# Mutating a nanobody against an SRPBCC domain-containing protein

The target was an SRPBCC domain-containing protein from Bacteroidota, possibly a single domain of the full protein. Its binding site combined β-strands, neighbouring helical surface and a short loop.

Target sequence: MKEKFVIQVLLKTSAKVLESKISTPAGLGEWFCEDVNEREGHYFFKWDNHEEKAALLAHKPFQFIRFKWSEDEENNLDTFFEIATEKDALTSNITLVITDFSYPEDKDNSVMMWEQQIVKLRRLIGS

The binder was a 125-residue nanobody, starting from this sequence: EVQLVESGGGLVQPGGSLTLSCAASGFTFSRNAMAWYRQAPGKKRELVAGIDTGGNPIYMDSVKGRFTISRDNAKNSVYLQMNSLRAEDTAVYYCATTHREIVVYYEYRHSFDLWGQGTLVTVSS

Co-folded model of the target and the binder:
Amino acid sequence: MKEKFVIQVLLKTSAKVLESKISTPAGLGEWFCEDVNEREGHYFFKWDNHEEKAALLAHKPFQFIRFKWSEDEENNLDTFFEIATEKDALTSNITLVITDFSYPEDKDNSVMMWEQQIVKLRRLIGS
Amino acid sequence: EVQLVESGGGLVQPGGSLTLSCAASGFTFSRNAMAWYRQAPGKKRELVAGIDTGGNPIYMDSVKGRFTISRDNAKNSVYLQMNSLRAEDTAVYYCATTHREIVVYYEYRHSFDLWGQGTLVTVSS
């Protein structure tokens, strides 16, 4: 059974810049994976030797975008992955909140992958 | 000496309220994310709520809308306001902290560096 985990990281960026990088195929292709194609609510995320299909479950601009991996749907798993943003009440910074699911034995690798993607995102959006 | 000390636990009736406090010392509190976990008898220690350095909370689905996490950097403290308590909320509640910039909250404990000794909350009919 896959288990939930949440990642929070504070980013020094504007909401508009961050939204453009997390809610579009072109933006996601700059940090999350190598290339993204979207057709009628289905996203095709590409890495070197690998492509994964996900359905867009929900998108609320400047709040979150949520996906379902097609493999998890085929296996009838109650999962999703979500990239959300929250504005810091005390500053103009934005908190990135990622929710994802993994098997317990894969969790460290899943977190490591997200951490690497977040490093790329930080470099992409500025100093 | 880095320490986390929880307080505020006790016996309460279903539907009641309690406020838990966690006092921190020995580190720069404002640079640390904080979390509450709980452990019921015979169960794994599980995430309840977390709060990052900017005060942005996260909640487990079973407590969302009933529990509120907050922090007061001037008092080096994090709080858990628990409302509409149920029997299944009975557990030892633990405060935890990390100085990592990328904060990871597992449903079960893995990533937090320091833990308090816990405070017991009993909800009985």
């Amino acid at each position: 059974m896959k288990e939930k985990f949440v990642i929070q990281v504070l980013l020094k960026t504007s909401a508009k810049v961050l939204e453009s990088k997390i809610s579009t195929p072109a933006g996601l292709g700059e940090w999350f994976c190598e290339d993204v194609n979207e057709r009628e609510g289905h996203y095709f995320f590409k890495w070197d030797n690998h492509e994964e299909k996900a359905a867009l479950l929900a998108h609320k601009p400047f709040q979150f975008i949520r996906f379902k991996w097609s493999e998890d749907e085929e296996n009838n798993l109650d999962t999703f992955f979500e990239i959300a943003t929250e504005k810091d009440a005390l500053t103009s910074n934005i908190t990135l909140v990622i929710t994802d699911f993994s098997y317990p034995e894969d969790k460290d690798n899943s977190v490591m992958m997200w951490e690497q993607q977040i490093v790329k995102l930080r470099r992409l959006i500025g100093s | 000496e880095v320490q986390l000390v929880e307080s505020g636990g006790g016996l309460v009736q279903p539907g009641g309220s309690l406020t838990l406090s966690c006092a921190a010392s020995g580190f720069t509190f404002s640079r640390n994310a904080m979390a509450w976990y709980r452990q019921a008898p015979g169960k794994k220690r599980e995430l309840v709520a977390g709060i990052d350095t900017g005060g942005n909370p996260i909640y487990m689905d079973s407590v969302k809308g009933r529990f509120t996490i907050s922090r007061d950097n001037a008092k080096n403290s994090v709080y858990l306001q628990m409302n509409s308590l149920r029997a299944e909320d009975t557990a030892v509640y633990y405060c935890a902290t990390t100085h990592r910039e990328i904060v990871v909250y597992y449903e079960y404990r893995h990533s937090f560096d320091l833990w308090g000794q816990g405070t017991l909350v009993t909800v009985s009919s």

Residues are numbered sequentially along each chain, rather than by an antibody scheme. All structures and outcomes here were computed predictions, untested by experiment.

In the starting model, the binder's third complementarity-determining region (CDR3) paired backbone to backbone with target Lys4, Val6 and Gln8, while CDR2 lay against target Gln8 and Thr95. This design served as the first running best.

## Trial 1: p.Glu107Leu

Against the running best, the p.Glu107Leu variant's predicted binding was judged far worse. Glu107 in CDR3 had rested against target Lys4 and hydrogen-bonded to its backbone. With leucine, no reliable binding pose emerged. Leucine keeps the main-chain groups needed for strand pairing, so losing the polar, acidic side chain was the likely problem.

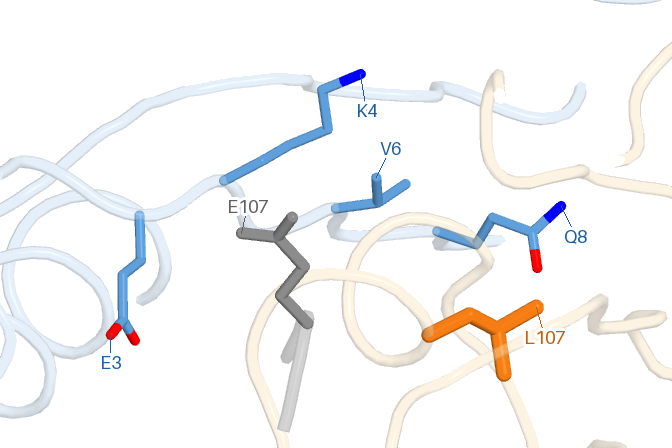
The p.Glu107Leu variant overlaid on the earlier pose, with the old side chain gray, the new one orange, and target Glu3, Lys4, Val6 and Gln8 blue. Throughout, dashed lines are the polar contacts of just the one model drawn; the description keeps to bonds found in a majority of the models.

## Trial 2: p.Tyr106Gln

When introduced into this binder, p.Tyr106Gln severely impaired predicted binding. The CDR3 tyrosine had nestled between strand and helix, against target Phe5, Lys107 and Val111. The variant could not be placed with confidence, perhaps because glutamine lacks the broad aromatic face to fill that space.

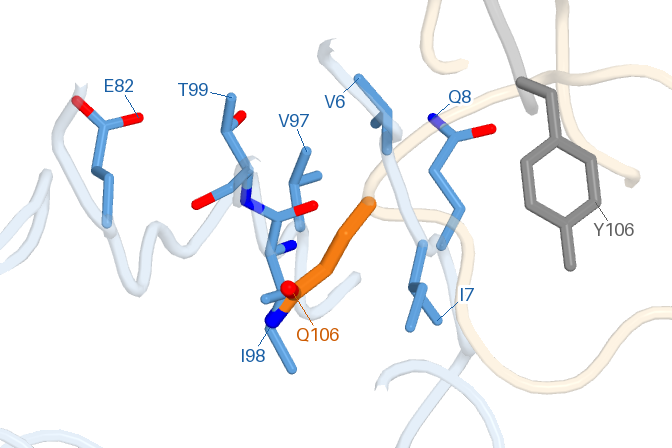
The p.Tyr106Gln variant on the earlier pose, with target residues including Val6, Ile7 and Gln8.

## Trial 3: p.Tyr105His

The prediction flagged p.Tyr105His as probably far looser than the running best. Binder Tyr105 had paired with the backbone of target Val6, lain across Val6 and Gln8, and hydrogen-bonded to Gln8. Histidine left the pose uncertain, suggesting that its smaller, more polar ring could not do the same work.

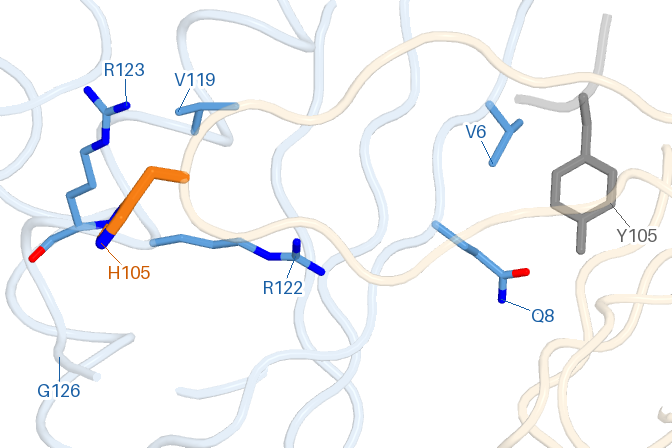
The p.Tyr105His variant on the earlier pose, with target residues including Val6, Gln8 and Arg122.

## Trial 4: p.Tyr105Thr

With p.Tyr105Thr in place, modelled binding was much weaker than for the running best, and no convincing complex formed. Threonine suits β-strands and retains a hydroxyl, but it was probably too short to cover target Val6 and Gln8 as tyrosine had.

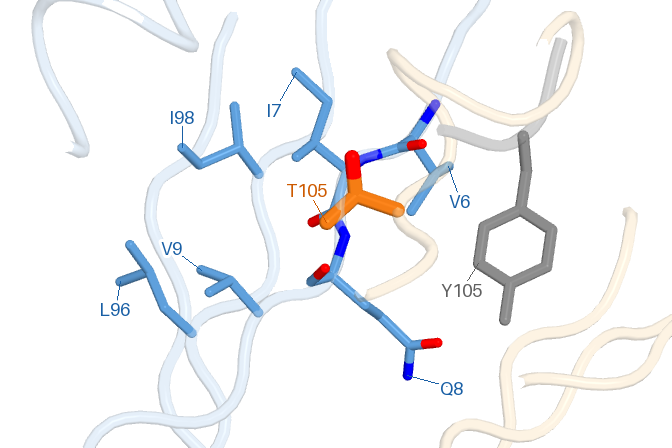
The p.Tyr105Thr variant on the earlier pose, with target residues including Val6, Ile7 and Gln8.

## Trial 5: p.Tyr108Gly

Built from the running best, the p.Tyr108Gly variant was predicted to be the weaker binder. Tyr108 in CDR3 had leaned on target Glu3, which glycine only grazed. Lost packing may explain the result, although glycine could also have made the loop more flexible.

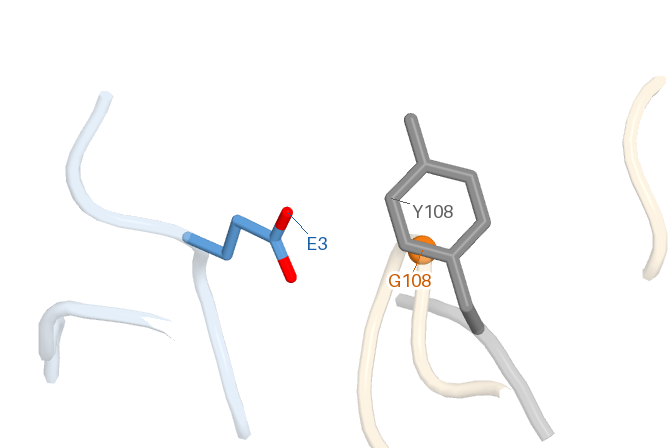
The p.Tyr108Gly mutation beside target Glu3.

## Trial 6: p.Asn56Val

Engineering in p.Asn56Val gave the target a tighter predicted partner. Asn56 in CDR2 had touched and hydrogen-bonded to target Thr95. Valine gave up that bond, kept the backbone hydrogen bond to target Gln8, and packed against Glu86 as well as Thr95. Its branched hydrocarbon plausibly suited the carbon-rich parts of those polar residues. This variant became the running best.

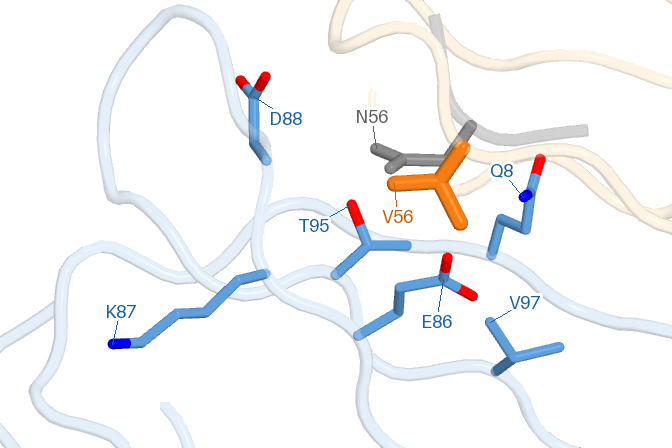
The p.Asn56Val mutation among target residues including Gln8, Glu86 and Thr95.

## Trial 7: p.Ile102Ser

Compared with the running best, p.Ile102Ser was judged far worse in computed binding. Ile102 in CDR3 had sat on a hydrophobic patch formed by target Val9 and Ile118. Small, polar serine yielded no dependable pose, consistent with isoleucine acting as a nonpolar anchor.

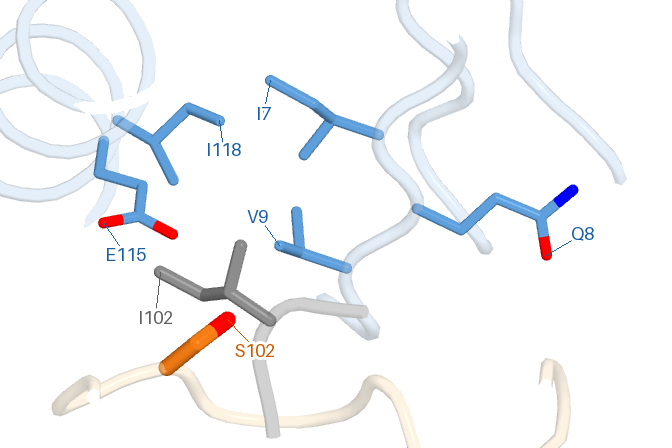
The p.Ile102Ser mutation with target residues including Val9, Glu115 and Ile118.

## Trial 8: p.Val56Ser

Introducing p.Val56Ser impaired predicted binding. Serine preserved the backbone bond to target Gln8 and the contact with Thr95, and added hydrogen bonds to Glu86 and Thr95, but lost valine's packing on Glu86. Polar groups must shed water to bond with each other, so the new bonds may have brought little net benefit.

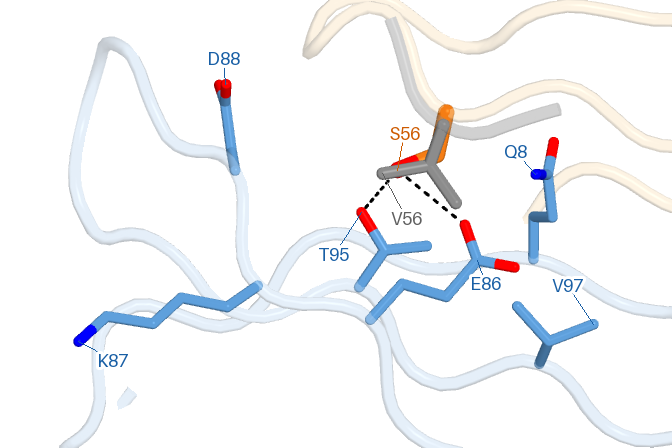
The p.Val56Ser mutation with target residues including Gln8, Glu86 and Thr95.

## Trial 9: p.His99Asp

The model marked p.His99Asp as probably tighter than the running best. Neither histidine nor aspartate at this CDR3 position made a lasting contact with the target, so the contacts did not explain the gain. An effect on loop shape or overall charge was possible. The mutation was carried forward alongside p.Asn56Val.

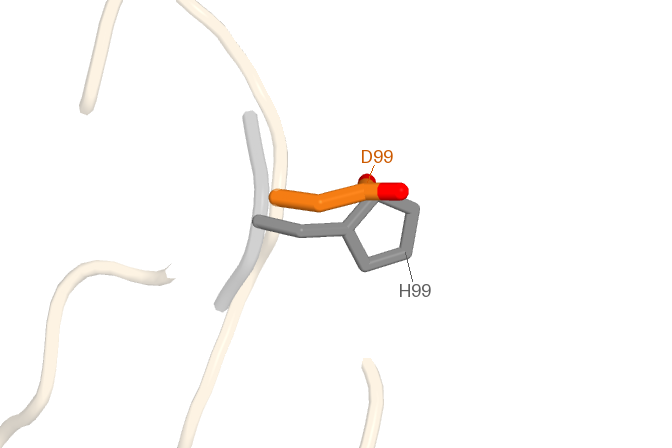
The p.His99Asp mutation, with no target residue close enough to draw.

## Trial 10: p.Glu101Val

With p.Glu101Val in place, expected binding was about the same as for the running best. Glu101 in CDR3 had formed a salt bridge with target Arg122, whereas valine merely brushed Gln8, Val9 and Arg122. The bridge therefore seemed dispensable, though glutamate stayed in the design.

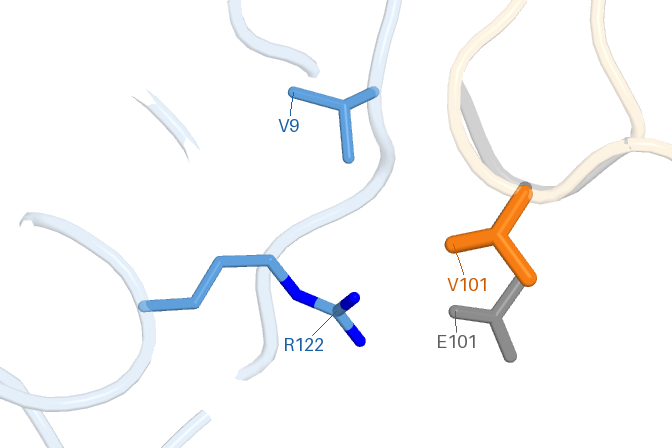
The p.Glu101Val mutation near target Val9 and Arg122.

## Trial 11: p.Gly54Lys

The p.Gly54Lys variant, made from the running best, was by far the weaker binder in the model. Gly54 in CDR2 had only skimmed target Asp88, and lysine found no stable partner. So small a change in contacts did not account for so large a drop.

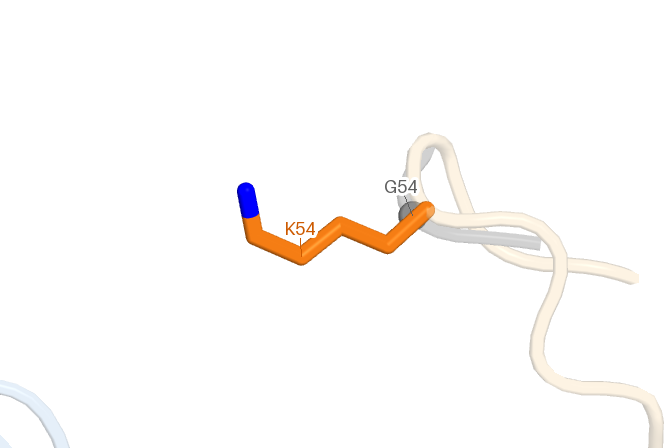
The p.Gly54Lys mutation, with the old binder overlaid on the new pose and no target residue near enough to draw.

## Trial 12: p.Glu107Tyr

Once p.Glu107Tyr was engineered in, the target was predicted to find the binder a far looser partner. Glutamate's packing and hydrogen bonding at target Lys4 gave way to an uncertain pose. Like leucine, tyrosine lacks a carboxylate, again suggesting a preference for an acidic group here.

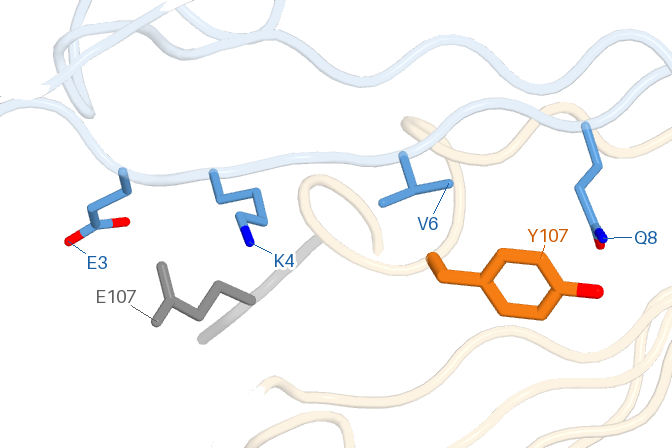
The p.Glu107Tyr variant on the earlier pose, with target Glu3, Lys4, Val6 and Gln8.

## Trial 13: p.Val56Ser

Assessed against the running best that now carried Asp99, p.Val56Ser was judged worse in predicted binding. Serine kept the contacts with target Gln8 and Thr95 but traded packing on Glu86 for a hydrogen bond. As before, nonpolar contact appeared to be worth more.

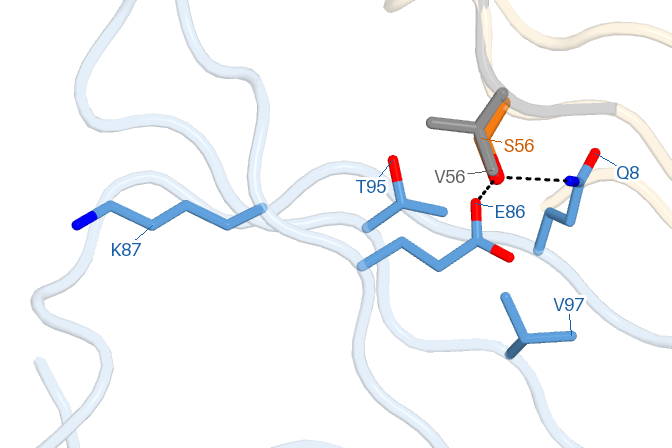
The p.Val56Ser mutation beside target Gln8, Glu86, Lys87, Thr95 and Val97.

## Trial 14: p.Tyr105Trp

When placed in this binder, p.Tyr105Trp sharply reduced computed binding and left no trustworthy pose. Tryptophan is aromatic but bulkier than tyrosine, and lacks its hydroxyl. Together with histidine and threonine, it suggested that target Val6 and Gln8 called for tyrosine's particular shape and hydrogen-bonding reach.

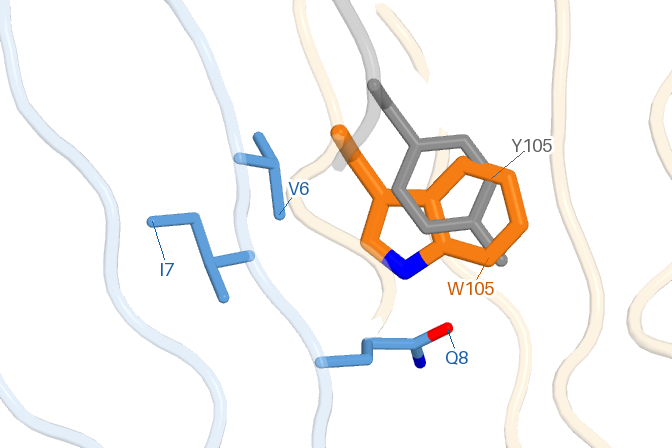
The p.Tyr105Trp variant on the earlier pose, with target Val6, Ile7 and Gln8.

## Trial 15: p.Arg109Asp

The prediction flagged p.Arg109Asp as probably tighter than the running best. Arg109 in CDR3 had formed a salt bridge with target Asp108; aspartate instead paired with the adjacent Lys107 and packed against it. Elsewhere, binder Lys44 gained a salt bridge to target Glu3, and binder Gly54 a backbone hydrogen bond to target Ala89. Reversing the charge may thus have helped the whole nanobody settle. This variant became the running best.

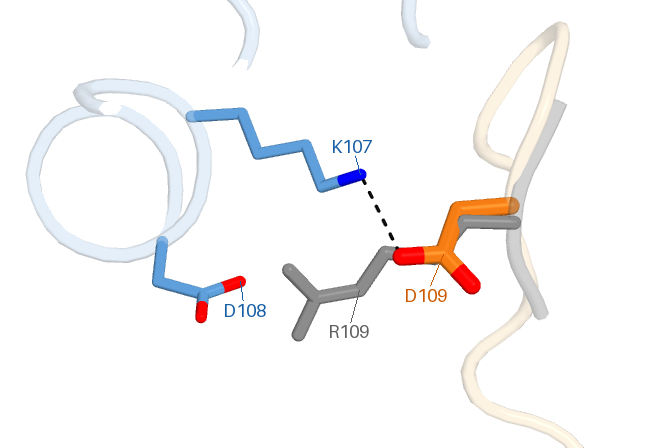
The p.Arg109Asp mutation beside target Lys107 and Asp108.

## Trial 16: p.Gly54Lys

With p.Gly54Lys added to the Asp109 design, modelled binding was about the same as for the running best. Glycine's backbone hydrogen bonds to target Ala89 and Leu90 were replaced by lysine packing against Leu10, perhaps an even trade. The mutation was not kept, but the contrast with trial 11 suggested that its effect depended on the rest of the binder.

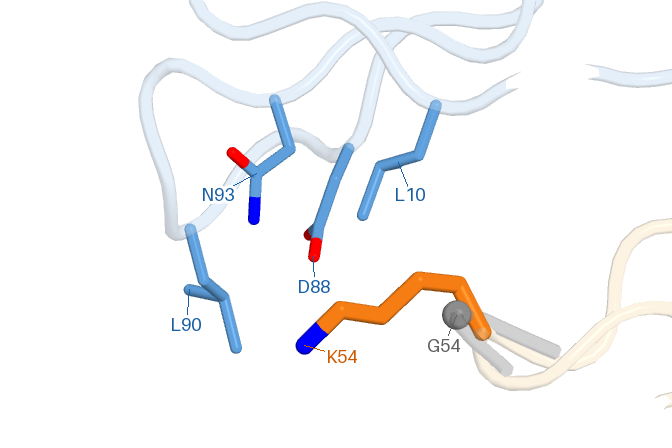
The p.Gly54Lys mutation with target Leu10, Asp88, Leu90 and Asn93.

## Trial 17: p.Gly54Thr

Built from the running best, the p.Gly54Thr variant was predicted to be neither stronger nor weaker. Threonine also exchanged glycine's backbone bonds for contact with target Leu10, presumably through its methyl group. The salt bridge from binder Lys44 to target Glu3 disappeared too, hinting that it was not essential. Glycine was retained.

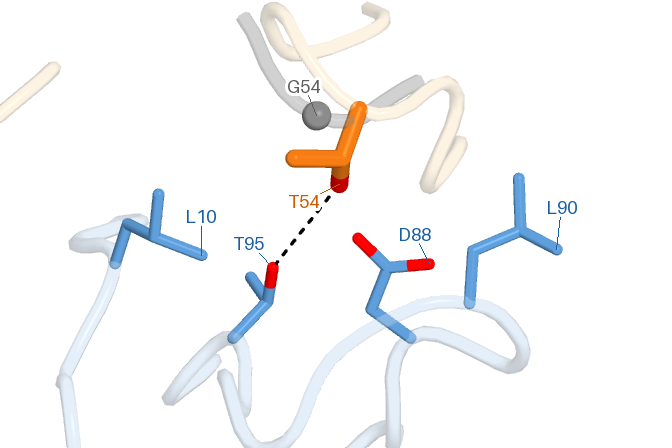
The p.Gly54Thr mutation with target Leu10, Asp88, Leu90 and Thr95.

## Trial 18: p.Ile58Phe

Engineering in p.Ile58Phe left the target with a partner of essentially unchanged predicted affinity. Both side chains at this CDR2 position lay against target Val6 and Gln8, so the larger ring apparently added nothing useful. Isoleucine stayed.

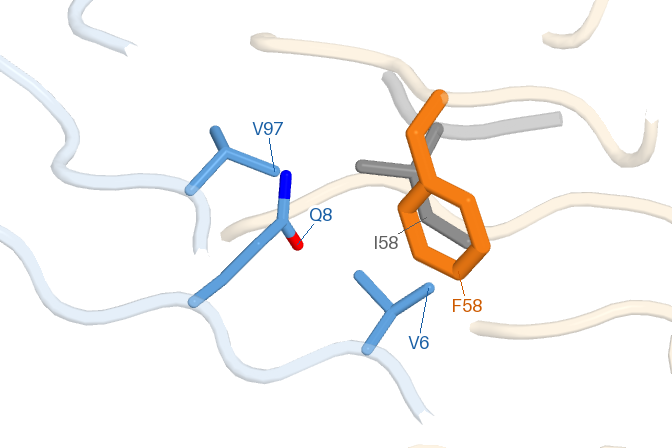
The p.Ile58Phe mutation beside target Val6, Gln8 and Val97.

## The overall best: p.Asn56Val + p.His99Asp + p.Arg109Asp

The top-ranked design carried p.Asn56Val + p.His99Asp + p.Arg109Asp. Its predicted binding was far better than the starting design's, and its interface was modelled with confidence.

Final sequence: EVQLVESGGGLVQPGGSLTLSCAASGFTFSRNAMAWYRQAPGKKRELVAGIDTGGVPIYMDSVKGRFTISRDNAKNSVYLQMNSLRAEDTAVYYCATTDREIVVYYEYDHSFDLWGQGTLVTVSS

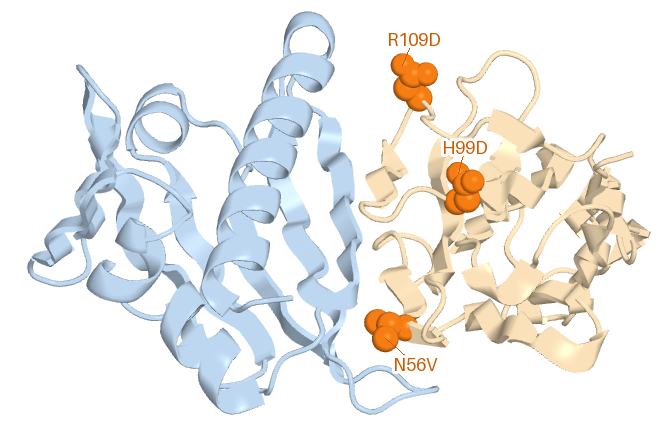
The whole final complex, with the target pale blue, the binder pale orange, and side chains that differ from the start as orange spheres.

## What this target wants from a binder

Above all, the predictions favored a CDR3 strand paired with target Lys4, Val6 and Gln8 and supported by specific side chains. These were the binder's hydrophobic Ile102 on target Val9 and Ile118, Tyr105 across target Val6 and Gln8, aromatic Tyr106 against target Lys107 and Val111, and acidic Glu107 at target Lys4.

Around that core, they favored nonpolar valine at binder position 56, tyrosine at 108, aspartate at 109 facing target Lys107, and aspartate at 99 for reasons the contacts left open. Binder positions 58 and 101 accepted the alternatives tried, while 54 tolerated lysine only once Asp109 was present.

The changes to avoid, according to the predictions, were putting small or polar residues in place of the packing side chains at binder positions 56, 102, 106 and 108, removing the acid at 107, and replacing Tyr105, even with histidine or tryptophan.